The target was a response regulator from Pseudomonadota, possibly a single domain of it.

Target sequence: MTPPADPQHPLILVVDDAPDSIEPIVNCLHRAGFRTRIATNGERALALAASKPLPDLILLDISMPDRDGYDVCRQLMDDPLTASIPVIFLTIRDEEVDEQLGFDAGAVDYIAKPISPPLVLTRIRNHLTLKAASDFLRDRNSYLENEVVRRTRELGLIQDATIVAMASLAETRDNETGNHIRRTQMYLRTLA

Starting nanobody, numbered sequentially along the chain: QVQLQESGGGLVQAGGSLRLSCAVSGSSFRIHQMDWYRQAPGKQRELVASLLDDGLTWYADSVKGRFTITRDNAKNTVYLQMNSLKPEDTAVYYCHAIILLLGGGRRLKFYWGQGTQVTVSS

In silico complex, binder last:
Amino acid sequence: MTPPADPQHPLILVVDDAPDSIEPIVNCLHRAGFRTRIATNGERALALAASKPLPDLILLDISMPDRDGYDVCRQLMDDPLTASIPVIFLTIRDEEVDEQLGFDAGAVDYIAKPISPPLVLTRIRNHLTLKAASDFLRDRNSYLENEVVRRTRELGLIQDATIVAMASLAETRDNETGNHIRRTQMYLRTLA
Amino acid sequence: QVQLQESGGGLVQAGGSLRLSCAVSGSSFRIHQMDWYRQAPGKQRELVASLLDDGLTWYADSVKGRFTITRDNAKNTVYLQMNSLKPEDTAVYYCHAIILLLGGGRRLKFYWGQGTQVTVSS
Repeated sequence: MTPPADPQHPLILVVDDAPDSIEPIVNCLHRAGFRTRIATNGERALALAASKPLPDLILLDISMPDRDGYDVCRQLMDDPLTASIPVIFLTIRDEEVDEQLGFDAGAVDYIAKPISPPLVLTRIRNHLTLKAASDFLRDRNSYLENEVVRRTRELGLIQDATIVAMASLAETRDNETGNHIRRTQMYLRTLA
Repeated sequence: QVQLQESGGGLVQAGGSLRLSCAVSGSSFRIHQMDWYRQAPGKQRELVASLLDDGLTWYADSVKGRFTITRDNAKNTVYLQMNSLKPEDTAVYYCHAIILLLGGGRRLKFYWGQGTQVTVSS
């Protein structure tokens, strides 16, 4: 049926309301070894972004007739399934871009139209590399957090055993003068 | 080379059904994605249904439950079954195909059909 996901060929979701205008970008991506899916409205984009295999990166046109790209990006970031997918906006103007709107929506980069294929490829590779590094660090942090919990539990057990041993030693010293009966150390309680 | 041929449009009364076909012909290709668009007079073209090469489908809210997109791989043909048609479904329907050319570097190419008129009378 459908081939399994190929982690050596990242999947790029390209979102633009004019499919003919994105043909050069899509072809460029395919020649560079990427897989592609195309959505021509925001509703389709959200559906494809949440469909397995999930995209590794999304190129998102800001201006679409059914929904603006900022709203699409916000919805992607609000859904835990898609929130970690890097989004690069495609702008239709070289004029001022409201960077605060883009950052508030959660995008990681912008590319102005008309699209330069070498620039697009460079930006995509950079953000995929950053995503991979971020994922690696997150996994490493999770491992270290679990290790801290395990080590803290082990230290607690060692502290408990030490307390019992010291109490037992104190009983032994007293036992020589007063025949205290707590024999065999509290060891049997903690250590037994 | 790859060519698209659409068929199946026409005049139908409200509540009726039509099946549109988009046949892809040529050599050494795979259909990467097949879409149906429609354009009513005086309105912008809109995406109606989409079919990916892994069988994933999508439908616009205005047609969900009434339209079904399917594929016959043996004939390299994609169908749009349109049931319970309404006058607002009147439009020129276009097939749009994204085709992977298997020869010469596995290149993606985009193709439009010529359009087929669907008219739903009240």

All structures and binding effects described here came from computation, and none was measured.

The takeaway for L52→A with L108→N was that predicted binding deteriorated sharply. In the starting design, L52 in CDR2 had rested against target R37, while L108 in CDR3 had packed on target H30 and hydrogen-bonded through its backbone to target N27. The variant could not be placed reliably. Both swaps removed nonpolar surface, a plausible cause, and the starting design remained the incumbent.

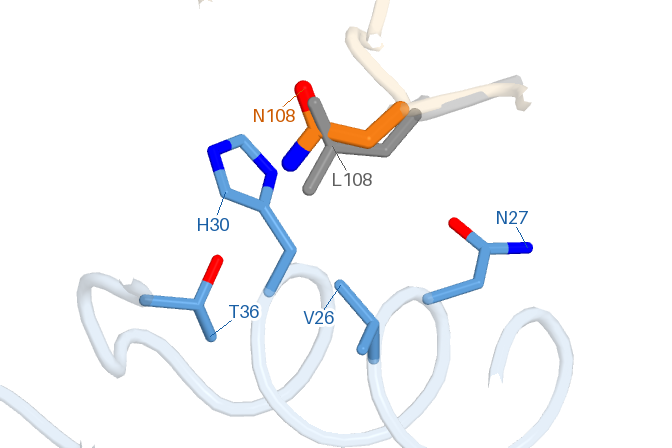
L108→N is overlaid on the earlier pose near target V26, N27 and H30, with the old side chain gray, the new one orange and target residues blue. Each close-up shows one of several predicted models, with close polar atoms joined by dashes; only those that persist from model to model count as bonds in the text.

The pairing of L56→Y and R107→K was flagged for a possible large affinity loss. L56 in CDR2 had only grazed target L48 and S51, and R107 in CDR3 had sat near the like charge of target R31. Lysine kept that charge and tyrosine added bulk, but no dependable pose emerged to show whether either mattered.

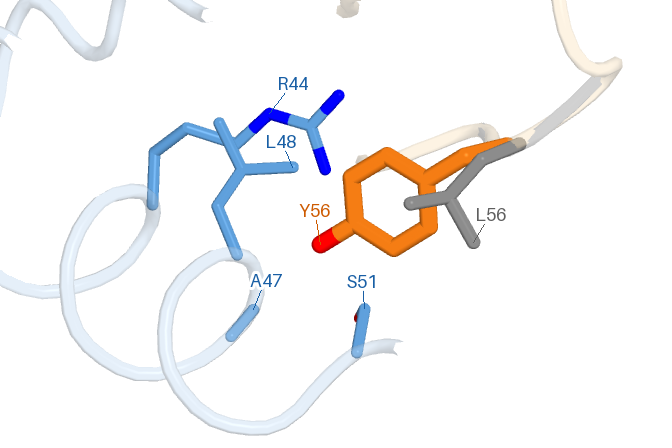
L56→Y is overlaid on the earlier pose near target A47, L48 and S51.

When L108→I and F110→K were evaluated together, the result was a far looser predicted binder than the incumbent. F110 in CDR3 had covered target P19, E23 and V26, along the same helical stretch that L108 met. The variant's position on the target was uncertain. Lysine might have paired with target E23, but probably made a poor substitute for a ring against proline and valine.

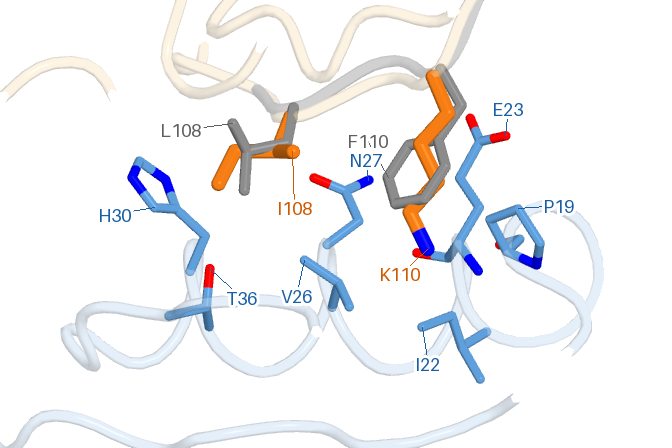
F110→K and L108→I are overlaid on the earlier pose along target P19, E23, V26 and H30.

The variant carrying D54→F and H96→A was built from the incumbent and was predicted to be much the weaker binder. D54 in CDR2 had formed a salt bridge with target R37, and H96 in CDR3 had leaned on target P19. No convincing complex was obtained. Phenylalanine could not supply the charge, nor alanine the reach, so either swap could have been responsible.

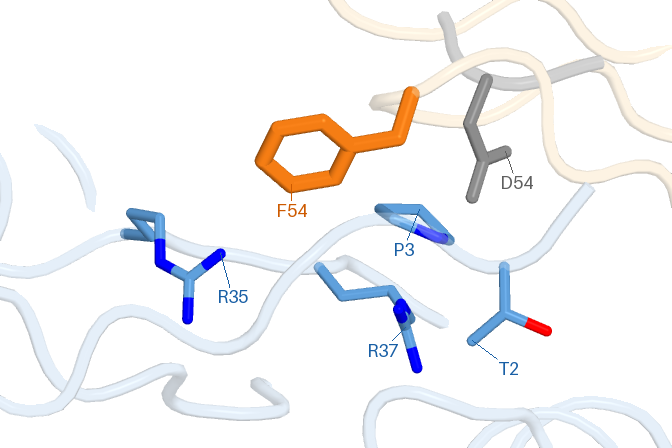
D54→F is shown with target R35 and R37.

With R107→Q and L108→F, predicted affinity came out ahead of the incumbent's. Q107 lightly brushed target N27, and the like-charge pairing with target R31 was gone. F108 kept the backbone hydrogen bond to target N27 and extended its packing from target H30 to V26 as well. Relief of repulsion and broader coverage of the helix were both plausible contributors. This variant became the incumbent, carrying both swaps forward.

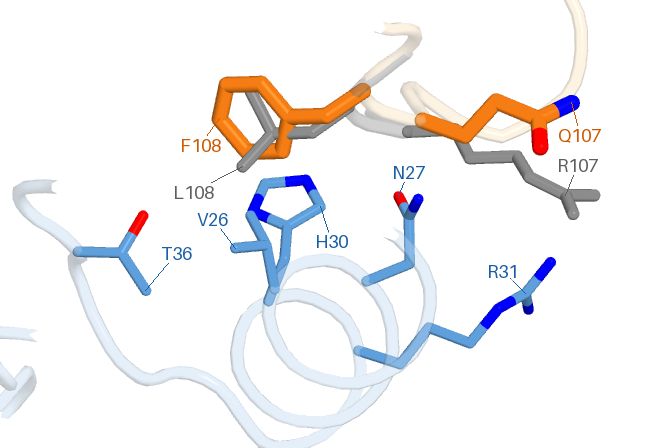
L108→F and R107→Q are shown with target V26, N27, H30 and R31.

For L52→D with D54→Y, the upshot was a steep decline in modelled binding. The CDR2 positions traded roles: D52 took over the salt bridge to target R37, while Y54 packed on target R37 and P53. Binder L56 gained contact with target L48, but binder R106 lost its backbone hydrogen bond to target H30. The contacts did not readily explain so large a drop, although the placement of the acid may have mattered as much as its presence.

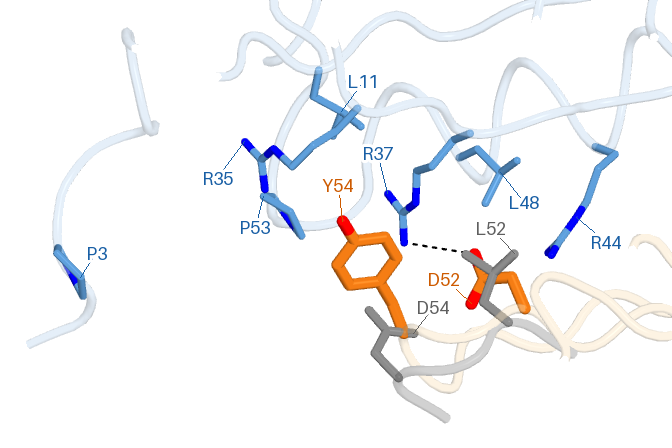
D54→Y and L52→D are shown around target R37 and P53.

W58→Q with F108→N raised a flag for a possible severe loss of affinity. W58 in CDR2 had lain against target E43 and R44, and F108 against target V26 and H30. Replacing both rings with amides left no trustworthy pose, perhaps because broad packing surfaces were removed from separate target helices at once.

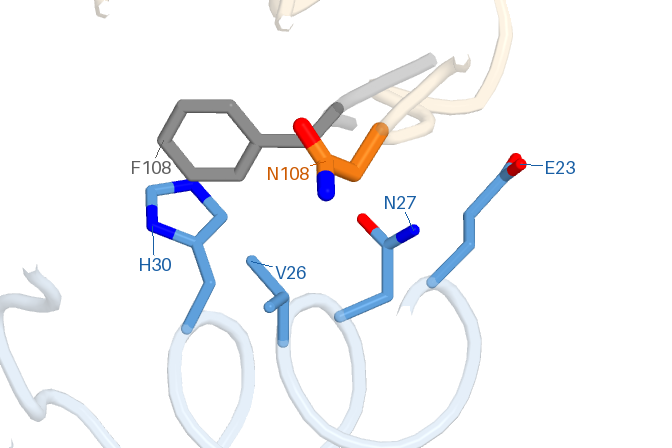
F108→N is overlaid on the earlier pose near target V26, N27 and H30.

Evaluation of S50→G with W58→I gave a binder predicted to hold the target more loosely than the incumbent did. S50 in CDR2 had hydrogen-bonded to and packed on target R44, which glycine hardly reached. I58 packed on target A47 and L48 instead of E43 and R44. Binder D35 gained a salt bridge to target R44 and F108 gained packing on target N27, while binder R106 lost its backbone bond to target H30. The new contacts apparently did not repay those surrendered.

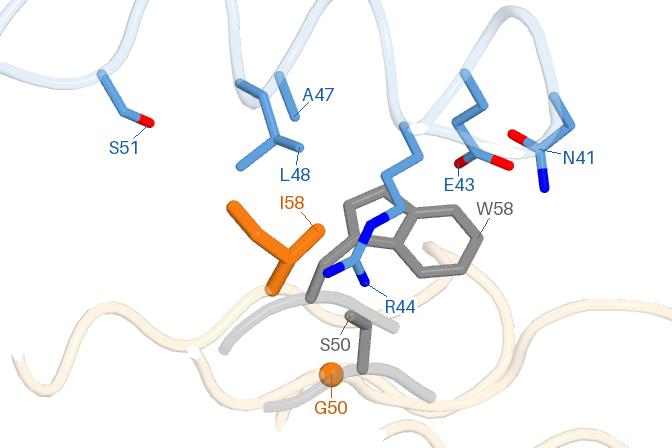
W58→I and S50→G are shown with target E43, R44, A47 and L48.

Built from the incumbent, the L56→F and L100→K variant was by far the weaker binder in the prediction. L56 had been packing on target S51, in a loop, and L100 in CDR3 on target H30. With no reliable pose, the cause stayed open: the ring may have been too bulky, or the charge unwelcome beside the histidine.

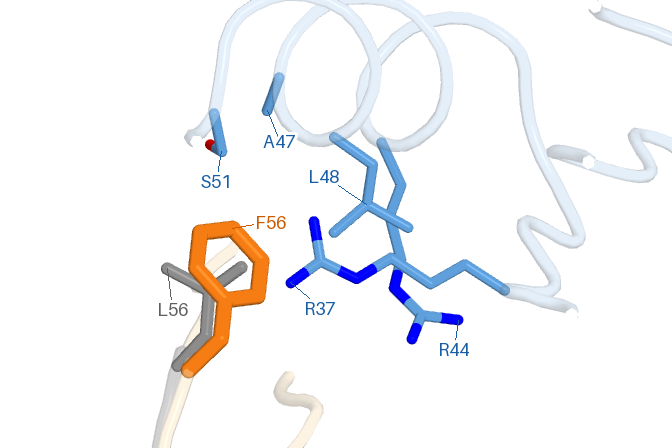
L56→F is shown with target A47, L48 and S51.

The computed affinity of the W58→K and F108→T variant came out far behind the incumbent's. The rings that had covered target R44 and target V26 and H30 were again removed, and no binding mode could be assigned with confidence. Lysine would have brought positive charge toward the arginine, and threonine was probably too short to span the valine and histidine.

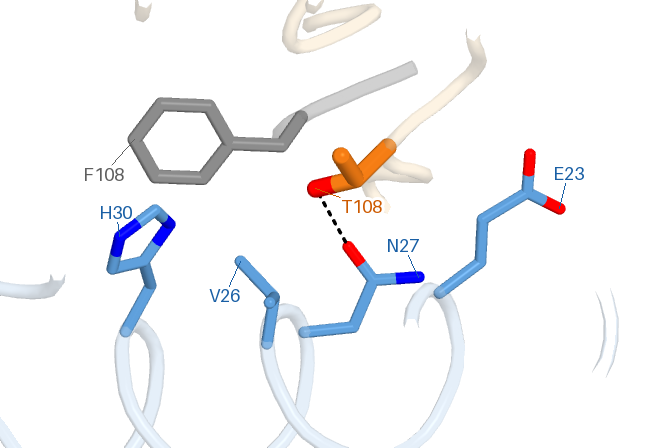
F108→T is shown with target V26, N27 and H30.

The takeaway for H96→T with F110→K was a marked deterioration in expected binding. In the incumbent, both binder residues had packed on target P19, with F110 also reaching target I22 and E23. The variant found no dependable pose. Stripping the rings from around the proline was a plausible cause, though neither swap was tested alone.

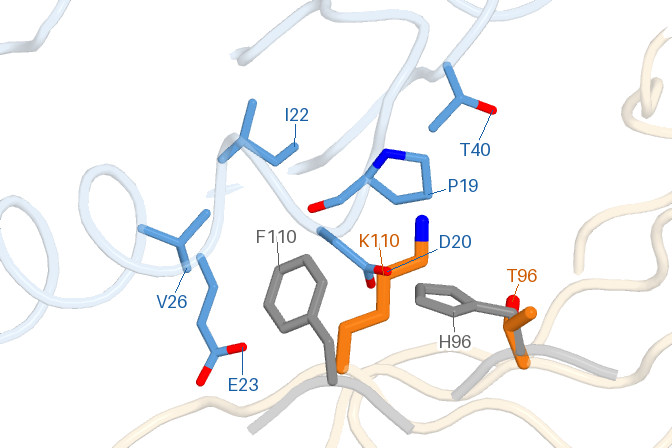
F110→K and H96→T are overlaid on the earlier pose near target P19, I22 and E23.

The flag on W58→Y with F108→L was a possible large drop in affinity. Y58 still packed on target R44 but no longer on E43. L108 retained packing on target V26 and H30 and the backbone bond to N27, and binder H32 gained a hydrogen bond to target T36. Such similar contacts explained little of the loss, though each replacement offered less surface than the residue before it.

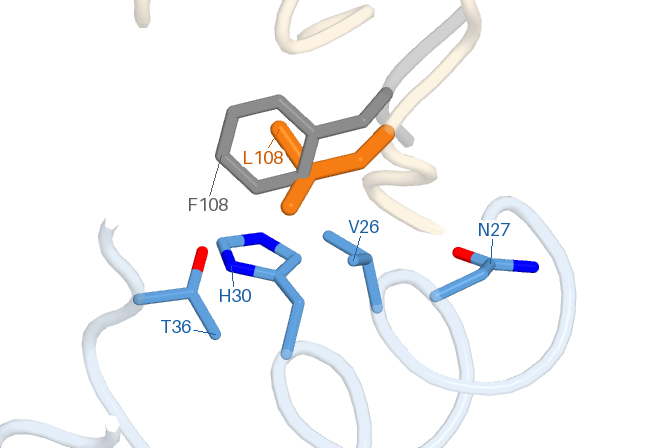
F108→L is shown with target V26, N27 and H30.

Next evaluated were R106→E and K109→E in CDR3, which yielded a tighter predicted binder than the incumbent. R106 had bonded to target H30 through its backbone, whereas E106 both hydrogen-bonded to that histidine and packed against it. K109 had formed a salt bridge with target E23, which E109 only skimmed. The closer fit at H30, or the loop's lower positive charge near target R31, may have outweighed the lost bridge. Both swaps were retained in the new incumbent.

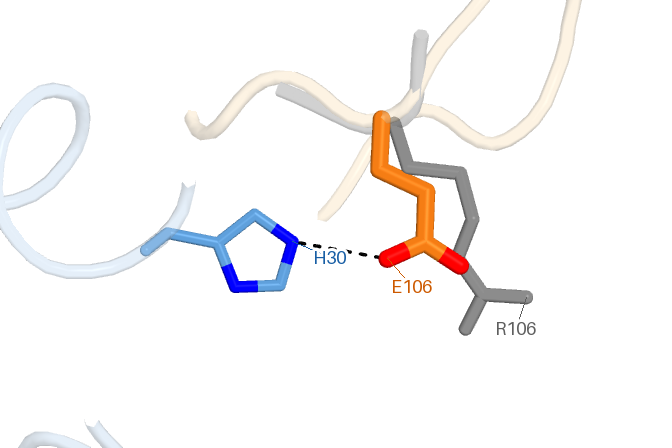
R106→E is shown with target H30.

The I98→V and F108→I variant, derived from that incumbent, was modelled as a much weaker binder. V98 in CDR3 still packed on target I38, in a strand, and I108 kept the contacts with target V26, N27 and H30. Binder H32 gained a hydrogen bond to target T36, but E106 stopped packing on target H30. The smaller side chains may have filled the interface less well, although the contacts hardly accounted for the size of the decline.

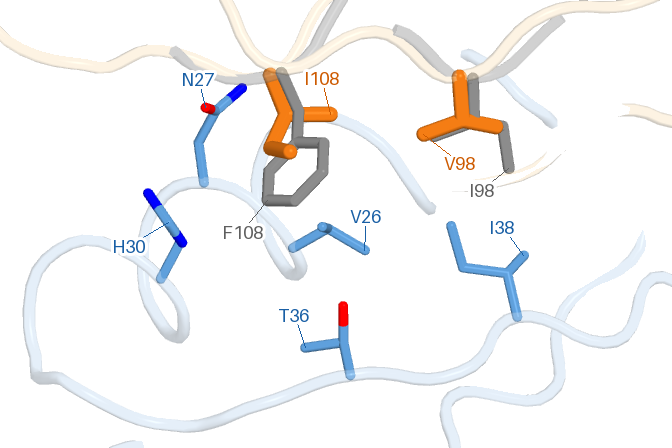
F108→I and I98→V are shown with target V26, H30 and I38.

Set against the incumbent, Q33→S with E106→N came out behind in predicted affinity. Q33 in CDR1 had hydrogen-bonded to the backbone of target I38, whereas S33 bonded to target R44. N106 left target H30 to bond with and pack on N27. The pose shifted, moving the hydrogen bond of framework Y37 from target T40 to N41 and bringing binder D35 and L47 into new contacts with target R44 and E43, respectively. Binder H32 lost its bond to the backbone of target T36, and S50 its bond to target R44. The longer side chains may have helped hold the original alignment.

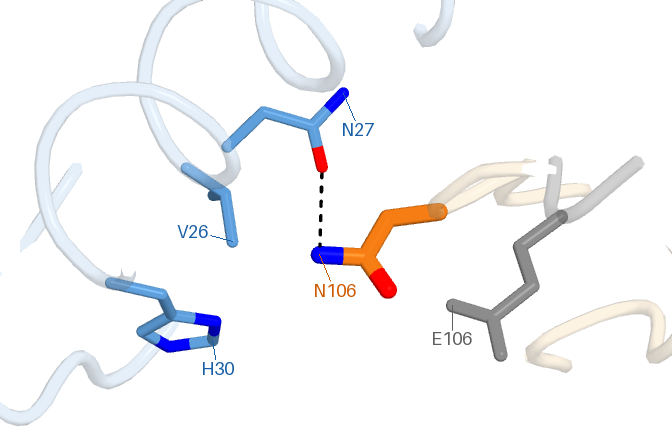
E106→N is shown near target N27 and H30, with the old binder overlaid on the new pose.

For H32→W with L52→K, the finding was that computed binding deteriorated greatly. H32 in CDR1 had hydrogen-bonded to the backbone of target T36, and L52 had packed on neighboring target R37. The complex could not be modelled with confidence. Tryptophan may have crowded the strand, and lysine would have placed a like charge beside the arginine.

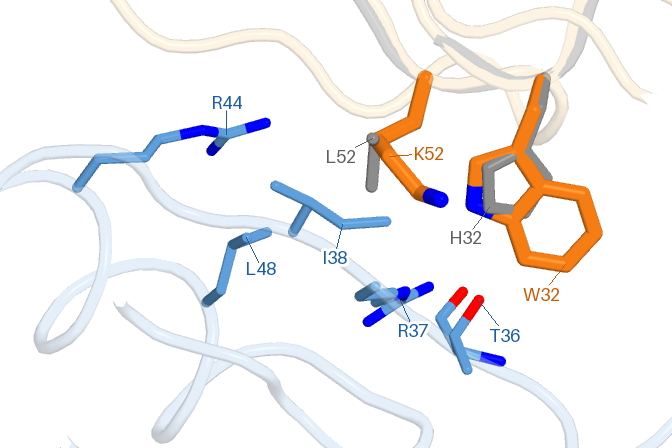
L52→K and H32→W are overlaid on the earlier pose near target T36, R37 and I38.

L56→K with F110→Y was flagged for a possible major affinity loss. L56 had rested on target S51, and F110 on target P19 and E23. No reliable pose remained to explain the result. Both swaps added polarity at packing positions, but the tyrosine hydroxyl could not be blamed separately from the lysine.

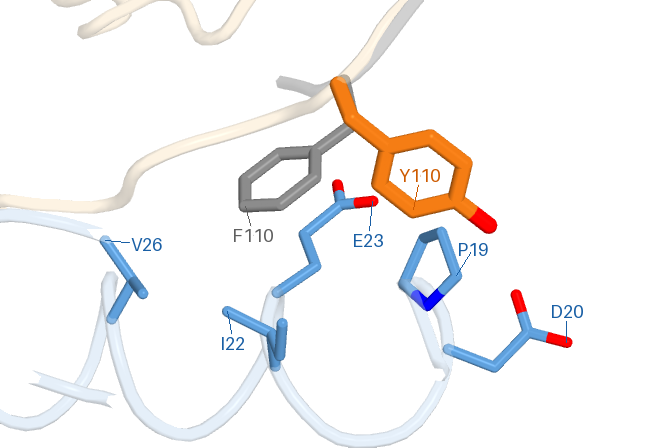
F110→Y is overlaid on the earlier pose near target P19, I22 and E23.

The best design overall carried R106→E, R107→Q, L108→F and K109→E, all in CDR3. It was predicted to bind far better than the starting nanobody, with a confidently modelled interface.

Final sequence: QVQLQESGGGLVQAGGSLRLSCAVSGSSFRIHQMDWYRQAPGKQRELVASLLDDGLTWYADSVKGRFTITRDNAKNTVYLQMNSLKPEDTAVYYCHAIILLLGGGEQFEFYWGQGTQVTVSS

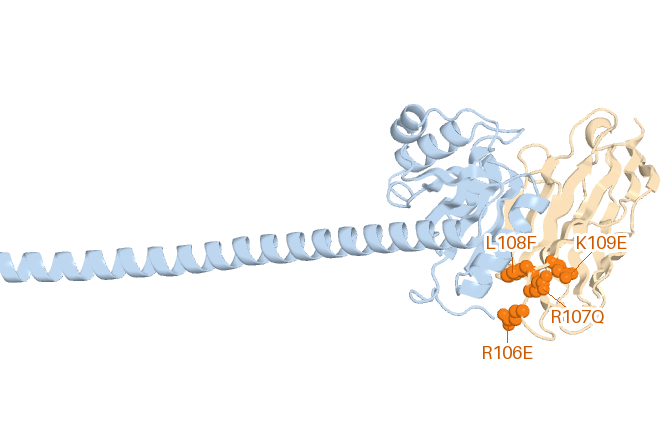
The final complex is shown with the target pale blue, the binder pale orange and side chains that differ from the start as orange spheres.

The predictions favored a CDR3 that covered the target helix from P19 to H30 with large nonpolar side chains: binder F110 on P19 and E23, F108 on V26 and H30 with a backbone bond to N27, and L100 on H30. They also favored a less positive loop, with glutamate at binder position 106 bonding to target H30 and neutral glutamine at 107. The salt bridge from binder position 109 to target E23 appeared dispensable.

Along the target strand, the favored arrangement was backbone recognition of T36 and I38 by binder H32 and Q33, binder I98 packed on I38, and framework Y37 bonded to T40. Target R37 was best served by leucine at binder position 52 and aspartate at 54. Target R44 suited a small hydroxyl at binder position 50 and tryptophan at 58, with framework L47 alongside, while binder L56 lay against target S51.

The predictions disfavored variants that shrank the rings at binder positions 58 and 108, put lysine at packing positions, or replaced L56 with an aromatic residue. Because every variant combined swaps, these preferences rested on pairs, and none was established for a position in isolation.